The target was a DUF1311 domain-containing protein from Pseudorhodobacter.

Target sequence: MDASCIGAASGICMEQPGGFTTQGMSQCTSAETEVWDGHLNRAYKARMAEITPDQKTALREAQRAWIAFRDADCGLQYQMFIDGTMRSNIYTGCMLEMTARRALALRDLGGM

Starting antibody Fv, with heavy (HC) and light (LC) chains each numbered sequentially: VH: EVQLVESGGGLVQPGGSLRLSCAASGFAASVYDINWVRQAPGKGLEWVGQIRIVTKGSTTHYAESVKGRFTISRDDSKNSLYLQMNSLKTEDTAVYYCARLGLRSGDSFLYWGQGTTVTVSS VL: DIVMTQTPLSLSVTPGQPASISCKSSQSLLNSDGDTLLNWVLQKPGQSPQRLIEEVSIRESGVPDRFSGSGSGTDFTLKISRVEAEDVGVYYCMQSLELLTFGQGTKLEIK

Folding the sequences together gives this model.
């Protein structure tokens, strides 16, 4: 699994009946985000299992900072489009991209 | 910024009805489980119910004390949630909060509104 | 439903002294990923509740290190090594494994 997979499952989902509606696109994107969140959790635990106590502390702090940034950055995009019909799609797209790339980054941390 | 704002509280007689609103900003409410929690005067926090994300079918779940009387719904166009309260009893008197828990994956943020007060009294 | 039981329900503590709050769940709070979904929430007077600790022992940002959580399975403890005046309020344990359930709350007061 690599960055070329980001958006693949949601793309297939959107080809189904109702998938290209505003609500359908958000649902499809959110469903893929849940999959990447699972990958993120597994990668995080895998890293935690093989690193020193000081490294565990640093990783936990980095993950907390990343969550805060994700929420703020995706919230900013949502707020910039507050009156638009696509605001939920912009938010869920941001969440998908952020979550997927973080999952890959944590996986790759072990291969360094 | 992530915010949740409750409204619609007030004074109502036993047996009456009231609808509370929870306006979400800074995130799409349809993609998080949103909970209603209440606190009676001088009492502890009590979970009331939950609406799950759309990918989980937007199913609703309720505490036994309110099941059959309260209904949670969501309006995606207004990015808002609602708690419809019917057949109100004096023991439903409380401050009502809506709350978003984050995703399990190390989400350290728990967001609460400021609450809205419901008083059920003759 | 998962029942959460706190003891004590009230504490009166001299400033600078330790405090300890126990929380027991009616079943294990361990999920399939190996995480224990026990949280500690503080409600200061006149404020909305806010989380202090997630996953048994992980402090939220800005929470002083005099707060510590411990436990496993069904038995959990929140400790404050030196109580300060700003610590007054009601402390709740909360499980998030299956829906949400709160303990009864422990009111912490300064003696």
């Amino acid at each position: 699994m690599d960055a070329s997979c980001i958006g693949a499952a949601s793309g297939i989902c959107m080809e189904q009946p109702g998938g290209f509606t505003t609500q359908g696109m958000s649902q499809c994107t959110s469903a893929e985000t849940e999959v990447w969140d699972g990958h993120l959790n597994r990668a995080y635990k895998a890293r935690m299992a093989e690193i020193t106590p000081d490294q565990k502390t640093a990783l936990r702090e980095a993950q907390r900072a990343w969550i805060a940034f994700r929420d703020a950055d995706c919230g900013l995009q949502y707020q910039m489009f507050i009156d638009g019909t696509m605001r939920s799609n912009i938010y869920t797209g941001c969440m998908l991209e952020m979550t997927a790339r973080r999952a890959l980054a944590l996986r790759d941390l072990g291969g360094m | 910024e992530v915010q949740l704002v409750e409204s619609g509280g007030g004074l109502v007689q036993p047996g009456g009805s009231l609808r509370l609103s929870c306006a979400a900003s800074g995130f799409a409410a349809s993609v998080y489980d949103i909970n209603w929690v209440r606190q009676a005067p001088g009492k502890g926090l009590e979970w009331v119910g939950q609406i799950r994300i759309v990918t989980k079918g937007s199913t609703t779940h309720y505490a036994e004390s309110v099941k059959g009387r309260f209904t949670i719904s969501r309006d995606d166009s207004k990015n808002s949630l609602y708690l419809q309260m019917n057949s109100l009893k004096t023991e439903d008197t409380a401050v009502y909060y809506c709350a978003r828990l984050g995703l399990r994956s190390g989400d350290s943020f728990l967001y609460w509104g400021q609450g809205t007060t419901v008083t059920v009294s003759s | 439903d998962i029942v959460m039981t706190q003891t004590p329900l009230s504490l009166s503590v001299t400033p600078g002294q330790p405090a300890s709050i126990s929380c027991k769940s009616s079943q294990s709070l361990l999920n399939s990923d190996g995480d224990t979904l026990l949280n500690w929430v503080l409600q200061k007077p006149g404020q909305s509740p806010q989380r202090l600790i997630e996953e048994v022992s992980i402090r939220e940002s800005g929470v002083p290190d005099r707060f510590s959580g411990s436990g496993s399975g069904t038995d959990f403890t929140l400790k404050i090594s030196r109580v300060e005046a700003e610590d007054v309020g009601v402390y709740y344990c909360m499980q998030s494994l299956e829906l949400l359930t709160f303990g009864q709350g422990t009111k912490l007061e300064i003696k």

Every structure and outcome here reflects how a predictive model saw the interface, and none was measured at the bench.

## Trial 1: LC position 34

The swap LC G34->D in CDR-L1 scored level with the starting design, which remained the parent sequence. Glycine had only grazed target K45, and aspartate did the same. A carboxylate can pair with lysine, but no salt bridge formed here.

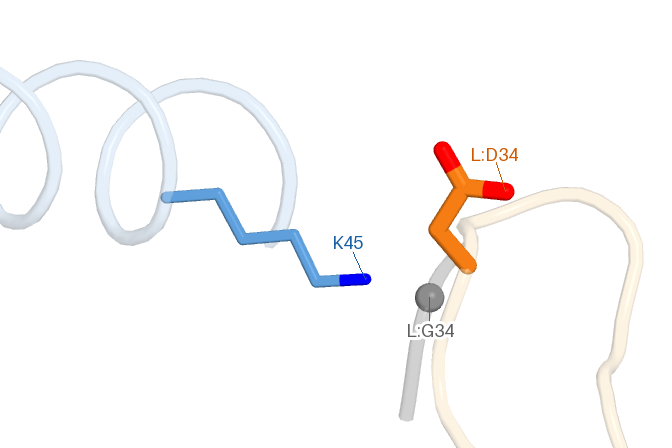
LC G34->D beside target K45, with the old residue in gray, the new one in orange and the target in blue. In every panel, a dashed line is a polar contact in that particular model; the discussion ignores those that don't recur across predictions.

## Trial 2: HC positions 27 and 28

HC F27->M/A28->M in CDR-H1 made no appreciable predicted difference and was not kept. HC F27 had rested against target Y91, whereas M27 only brushed target Y78 and Y91. HC M28 kept alanine's packing against target S88 and Y91 and extended it to T92, while HC V31 lost its hold on Y91. The added and lost packing may have cancelled out.

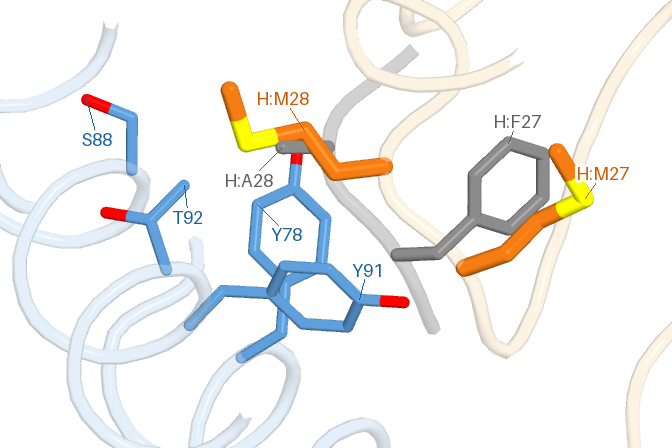
HC F27->M/A28->M with target Y78, S88, Y91 and T92.

## Trial 3: HC position 107

HC D107->I in CDR-H3 gave a predicted gain and entered the parent sequence. Aspartate had made only glancing contact with target I67. Isoleucine settled against target Y44, Q63 and R64, and HC R104 gained packing against target N41. A branched hydrocarbon probably suited the tyrosine ring and the aliphatic stretches of glutamine and arginine better than a short, charged side chain did.

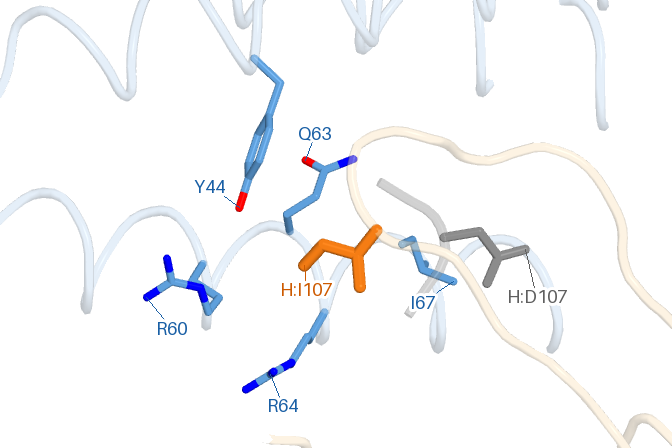
HC D107->I among target Y44, R60, Q63, R64 and I67, with the old binder overlaid on the new pose.

## Trial 4: HC position 109

With HC F109->W in CDR-H3, the prediction hardly moved, and phenylalanine stayed. Tryptophan preserved the packing against target I67 and also reached R64. Elsewhere, LC G34 gained a backbone hydrogen bond to target K45, but HC R104 stopped packing against target N41. The larger ring thus brought no net benefit.

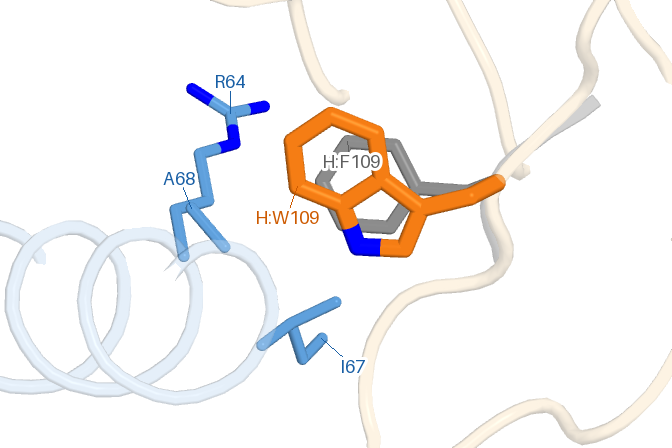
HC F109->W near target R64, I67 and A68.

## Trial 5: HC positions 53 and 105

HC I53->Y/S105->T scored below the parent sequence and was dropped. In CDR-H2, tyrosine packed against and hydrogen-bonded to target E34, which isoleucine had scarcely reached. In CDR-H3, serine had made backbone hydrogen bonds to target D37, N41 and Q63, further hydrogen bonds to D37 and R70, and a packing contact with I67. Threonine kept only faint contacts there. HC I107 also lost its packing against target Q63, and HC Y111 its hydrogen bond to target D71. The disrupted network was a plausible cause, but this trial could not separate the swaps.

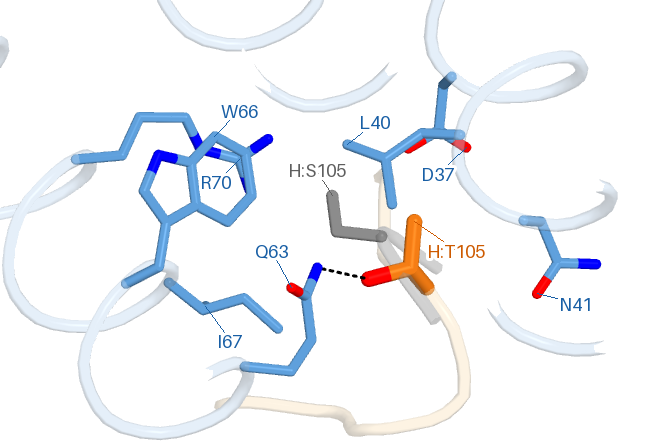
The HC S105->T swap of this pair, with target D37, N41, Q63, I67 and R70.

## Trial 6: LC position 33

A predicted loss followed LC D33->W in CDR-L1, so aspartate was retained. Its backbone hydrogen bond to target K45 gave way to tryptophan packing against target G38 and R42. With target R42 and K45 nearby, this basic patch probably favored a small acid over a bulky, neutral ring.

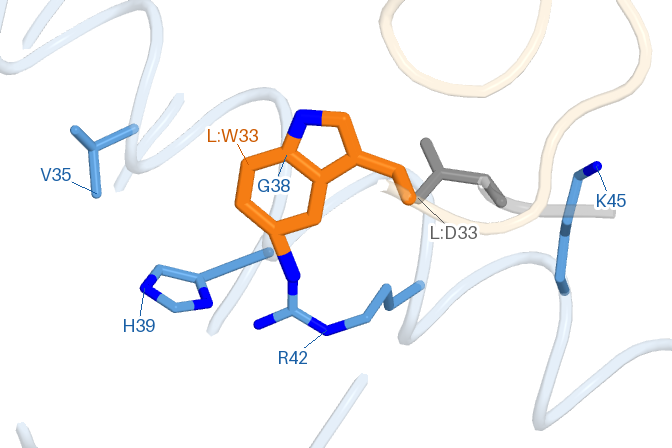
LC D33->W beside target G38, R42 and K45.

## Trial 7: HC position 104

HC R104->Q in CDR-H3 produced a predicted loss and was set aside. Arginine had packed against target N41 and made a backbone hydrogen bond to target D37, while glutamine merely skimmed the area. The hydrogen bonds from HC Y111 to target D71 and from LC R59 to target R64 also disappeared. New packing of HC I107 against target I67 did not compensate, nor did salt bridges from LC E54 and E60 to target R60 and R64, respectively. The long arginine side chain may have helped seat the loop.

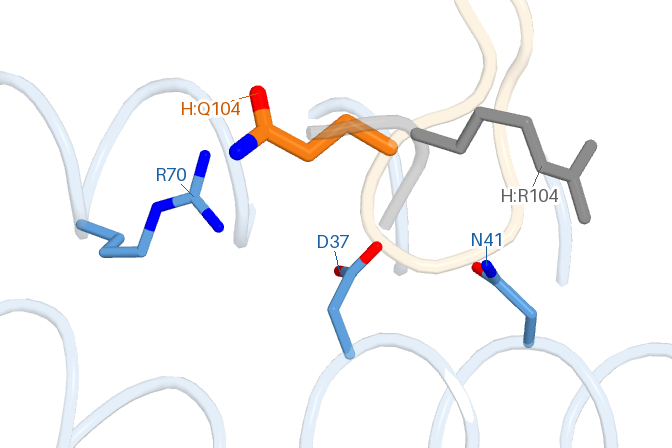
HC R104->Q with target D37, N41 and R70.

## Trial 8: HC position 105

On its own, HC S105->T scored below the parent sequence, and serine stayed. Threonine kept the backbone hydrogen bonds to target D37, N41 and Q63, but lost serine's other bonds to D37 and R70 and its packing against I67. HC R104 traded packing for a backbone bond at target N41 and came close to the like charge of target K45. HC I107 no longer packed against target Q63, and at target R64 a salt bridge from LC E60 replaced the bond from LC R59.

Threonine's extra methyl group probably fitted poorly in this polar site. This swap could account for the loss in trial 5, leaving the effect of HC I53->Y unresolved.

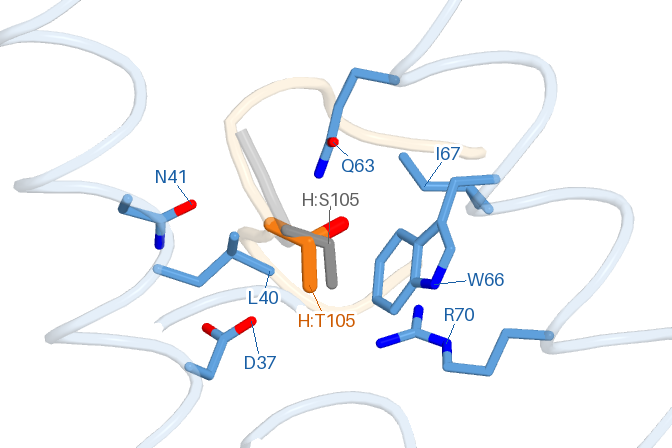
HC S105->T among target D37, N41, Q63, I67 and R70.

## Trial 9: LC position 34

LC G34->D, now alongside HC I107, was neutral in the prediction and was not carried forward. Glycine's marginal contact with target K45 became a backbone hydrogen bond. In the framework, HC D76 gained a backbone bond to target R87, and HC N79 packed against target Y78. Extra contacts alone did not make a better design.

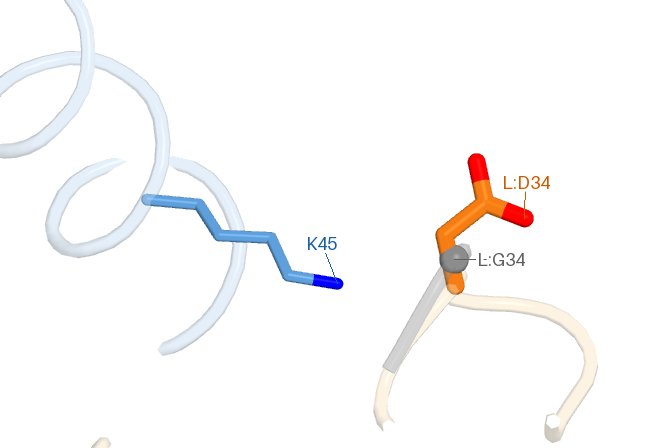
LC G34->D next to target K45.

## Trial 10: HC position 27

HC F27->I scored about even with the parent sequence, which was left unchanged. Isoleucine lay against target Y91 as phenylalanine had, suggesting that this hydrophobic contact did not require an aromatic ring.

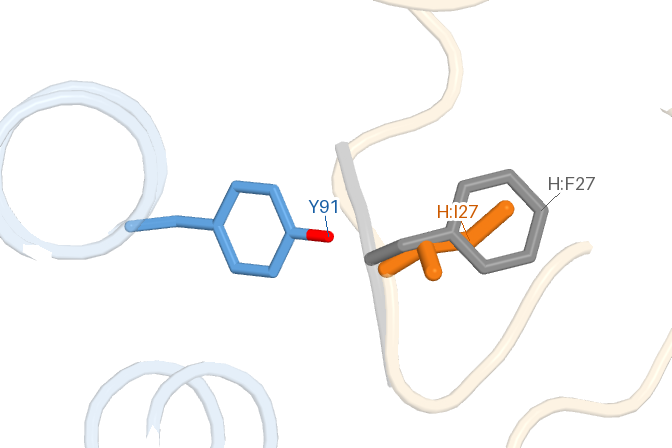
HC F27->I beside target Y91.

## Trial 11: HC positions 32 and 53

HC Y32->F/I53->R scored above the parent sequence, and both swaps were carried forward. In CDR-H1, phenylalanine still packed against target Y91 but, lacking the hydroxyl, lost the hydrogen bond to it. In CDR-H2, arginine replaced isoleucine's faint contact with target E34 by packing and a salt bridge. Charge pairing seemed the likelier source of the gain, although this trial alone could not assign the credit.

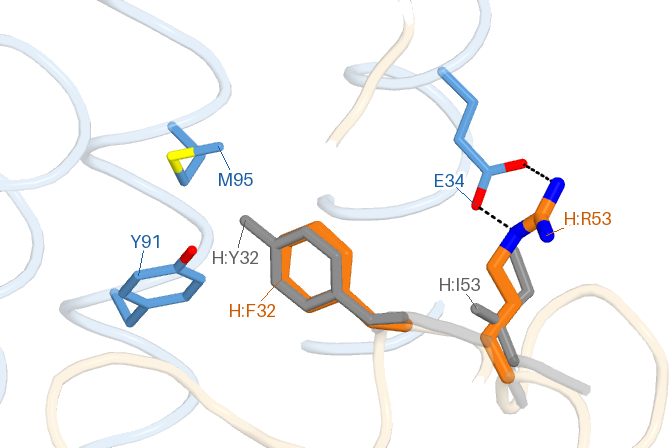
HC Y32->F/I53->R with target E34, Y91 and M95.

## Trial 12: HC position 32

The reversal HC F32->Y left the prediction essentially unchanged, so phenylalanine remained. Tyrosine kept the packing against target Y91 and restored the hydrogen bond without evident benefit. Because either ring served with HC R53 present, the gain in trial 11 could be attributed to the arginine, probably through its pairing with target E34.

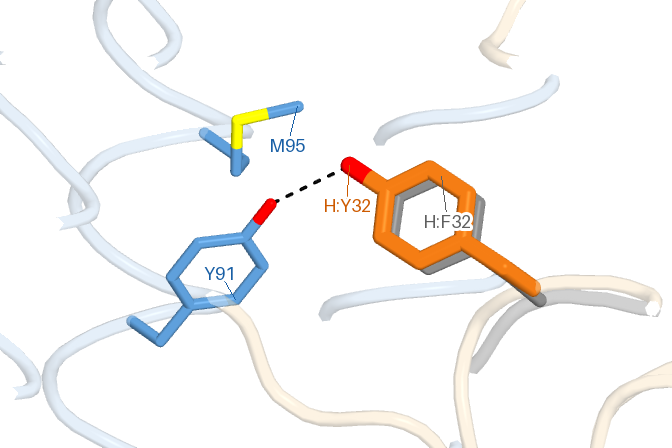
HC F32->Y near target Y91 and M95.

## Trial 13: LC position 34

Neither a predicted gain nor a loss came from LC G34->D in the updated parent sequence, and glycine was kept. Both residues only brushed target K45. The swap had now been neutral in three backgrounds.

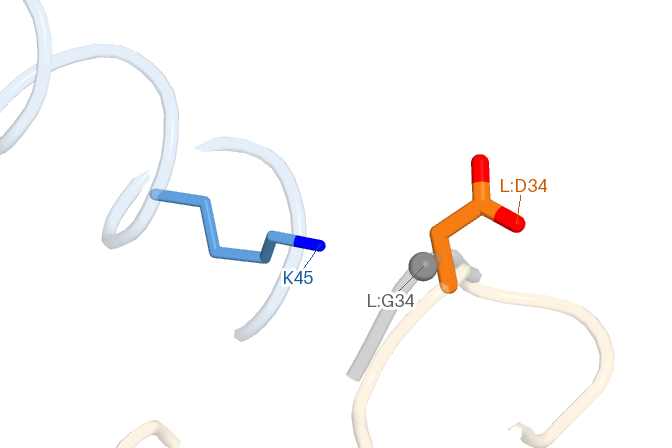
LC G34->D with target K45.

## Trial 14: HC position 109

HC F109->T brought a predicted gain and was adopted. Phenylalanine had packed against target I67, which threonine hardly reached, so the local contacts did not explain the result. Farther away, LC D33 exchanged its backbone hydrogen bond to target K45 for a salt bridge with target R42, and LC E55 formed a salt bridge with target K45. The smaller residue may have let the chains settle in a way that neither phenylalanine nor tryptophan allowed.

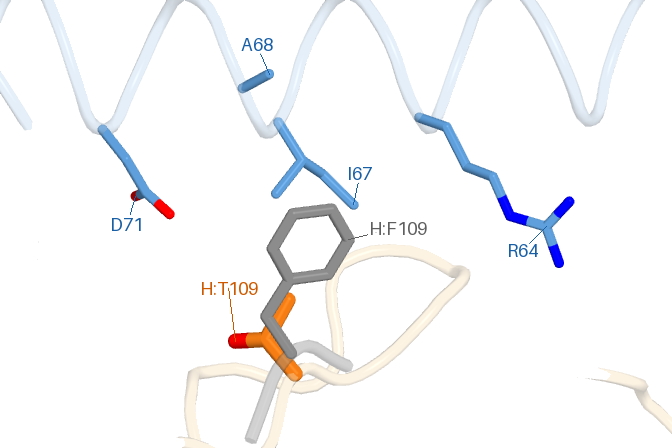
HC F109->T near target R64, I67, A68 and D71.

## The resulting design

The best design came from trial 14 and carried HC Y32->F/I53->R/D107->I/F109->T, with the LC unchanged. It scored far above the starting design, and its interface was predicted with confidence.

Final sequence: VH: EVQLVESGGGLVQPGGSLRLSCAASGFAASVFDINWVRQAPGKGLEWVGQIRRVTKGSTTHYAESVKGRFTISRDDSKNSLYLQMNSLKTEDTAVYYCARLGLRSGISTLYWGQGTTVTVSS VL: DIVMTQTPLSLSVTPGQPASISCKSSQSLLNSDGDTLLNWVLQKPGQSPQRLIEEVSIRESGVPDRFSGSGSGTDFTLKISRVEAEDVGVYYCMQSLELLTFGQGTKLEIK

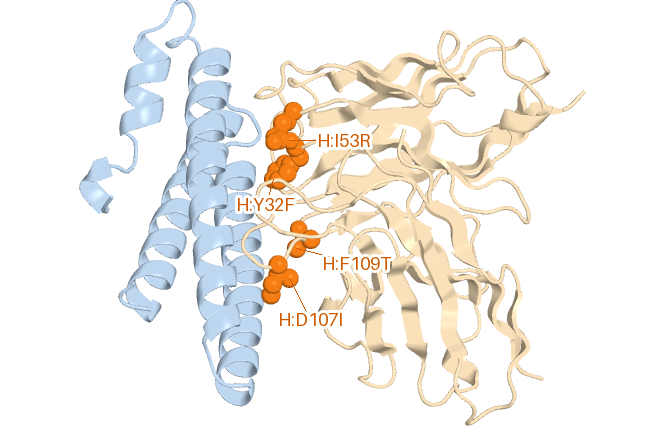
The whole final complex, with the target in pale blue, the binder in pale orange and side chains that differ from the start as orange spheres.

## What the predictions favored

On this helical surface, the predictions favored a CDR-H3 that combined polar anchoring with hydrophobic packing. Arginine was preferred at HC 104, against target N41, and a small serine at HC 105, hydrogen-bonded to target D37, Q63 and R70. HC 107 did better with nonpolar isoleucine, which ended up against target Y44, R60 and Q63. HC 109 did better with threonine than with a large aromatic ring.

Around that loop, the favored design matched charges, with HC R53 facing target E34 and the acidic LC D33, D35 and E55 facing target R42 and K45. CDR-H1 supplied hydrophobic packing around target Y91, accepting phenylalanine or isoleucine at HC 27 and phenylalanine or tyrosine at HC 32. Another acid at LC 34 offered no predicted advantage.

The predictions argued against glutamine at HC 104, aspartate at HC 107, tryptophan in place of the acid at LC 33, and even the conservative step from serine to threonine at HC 105.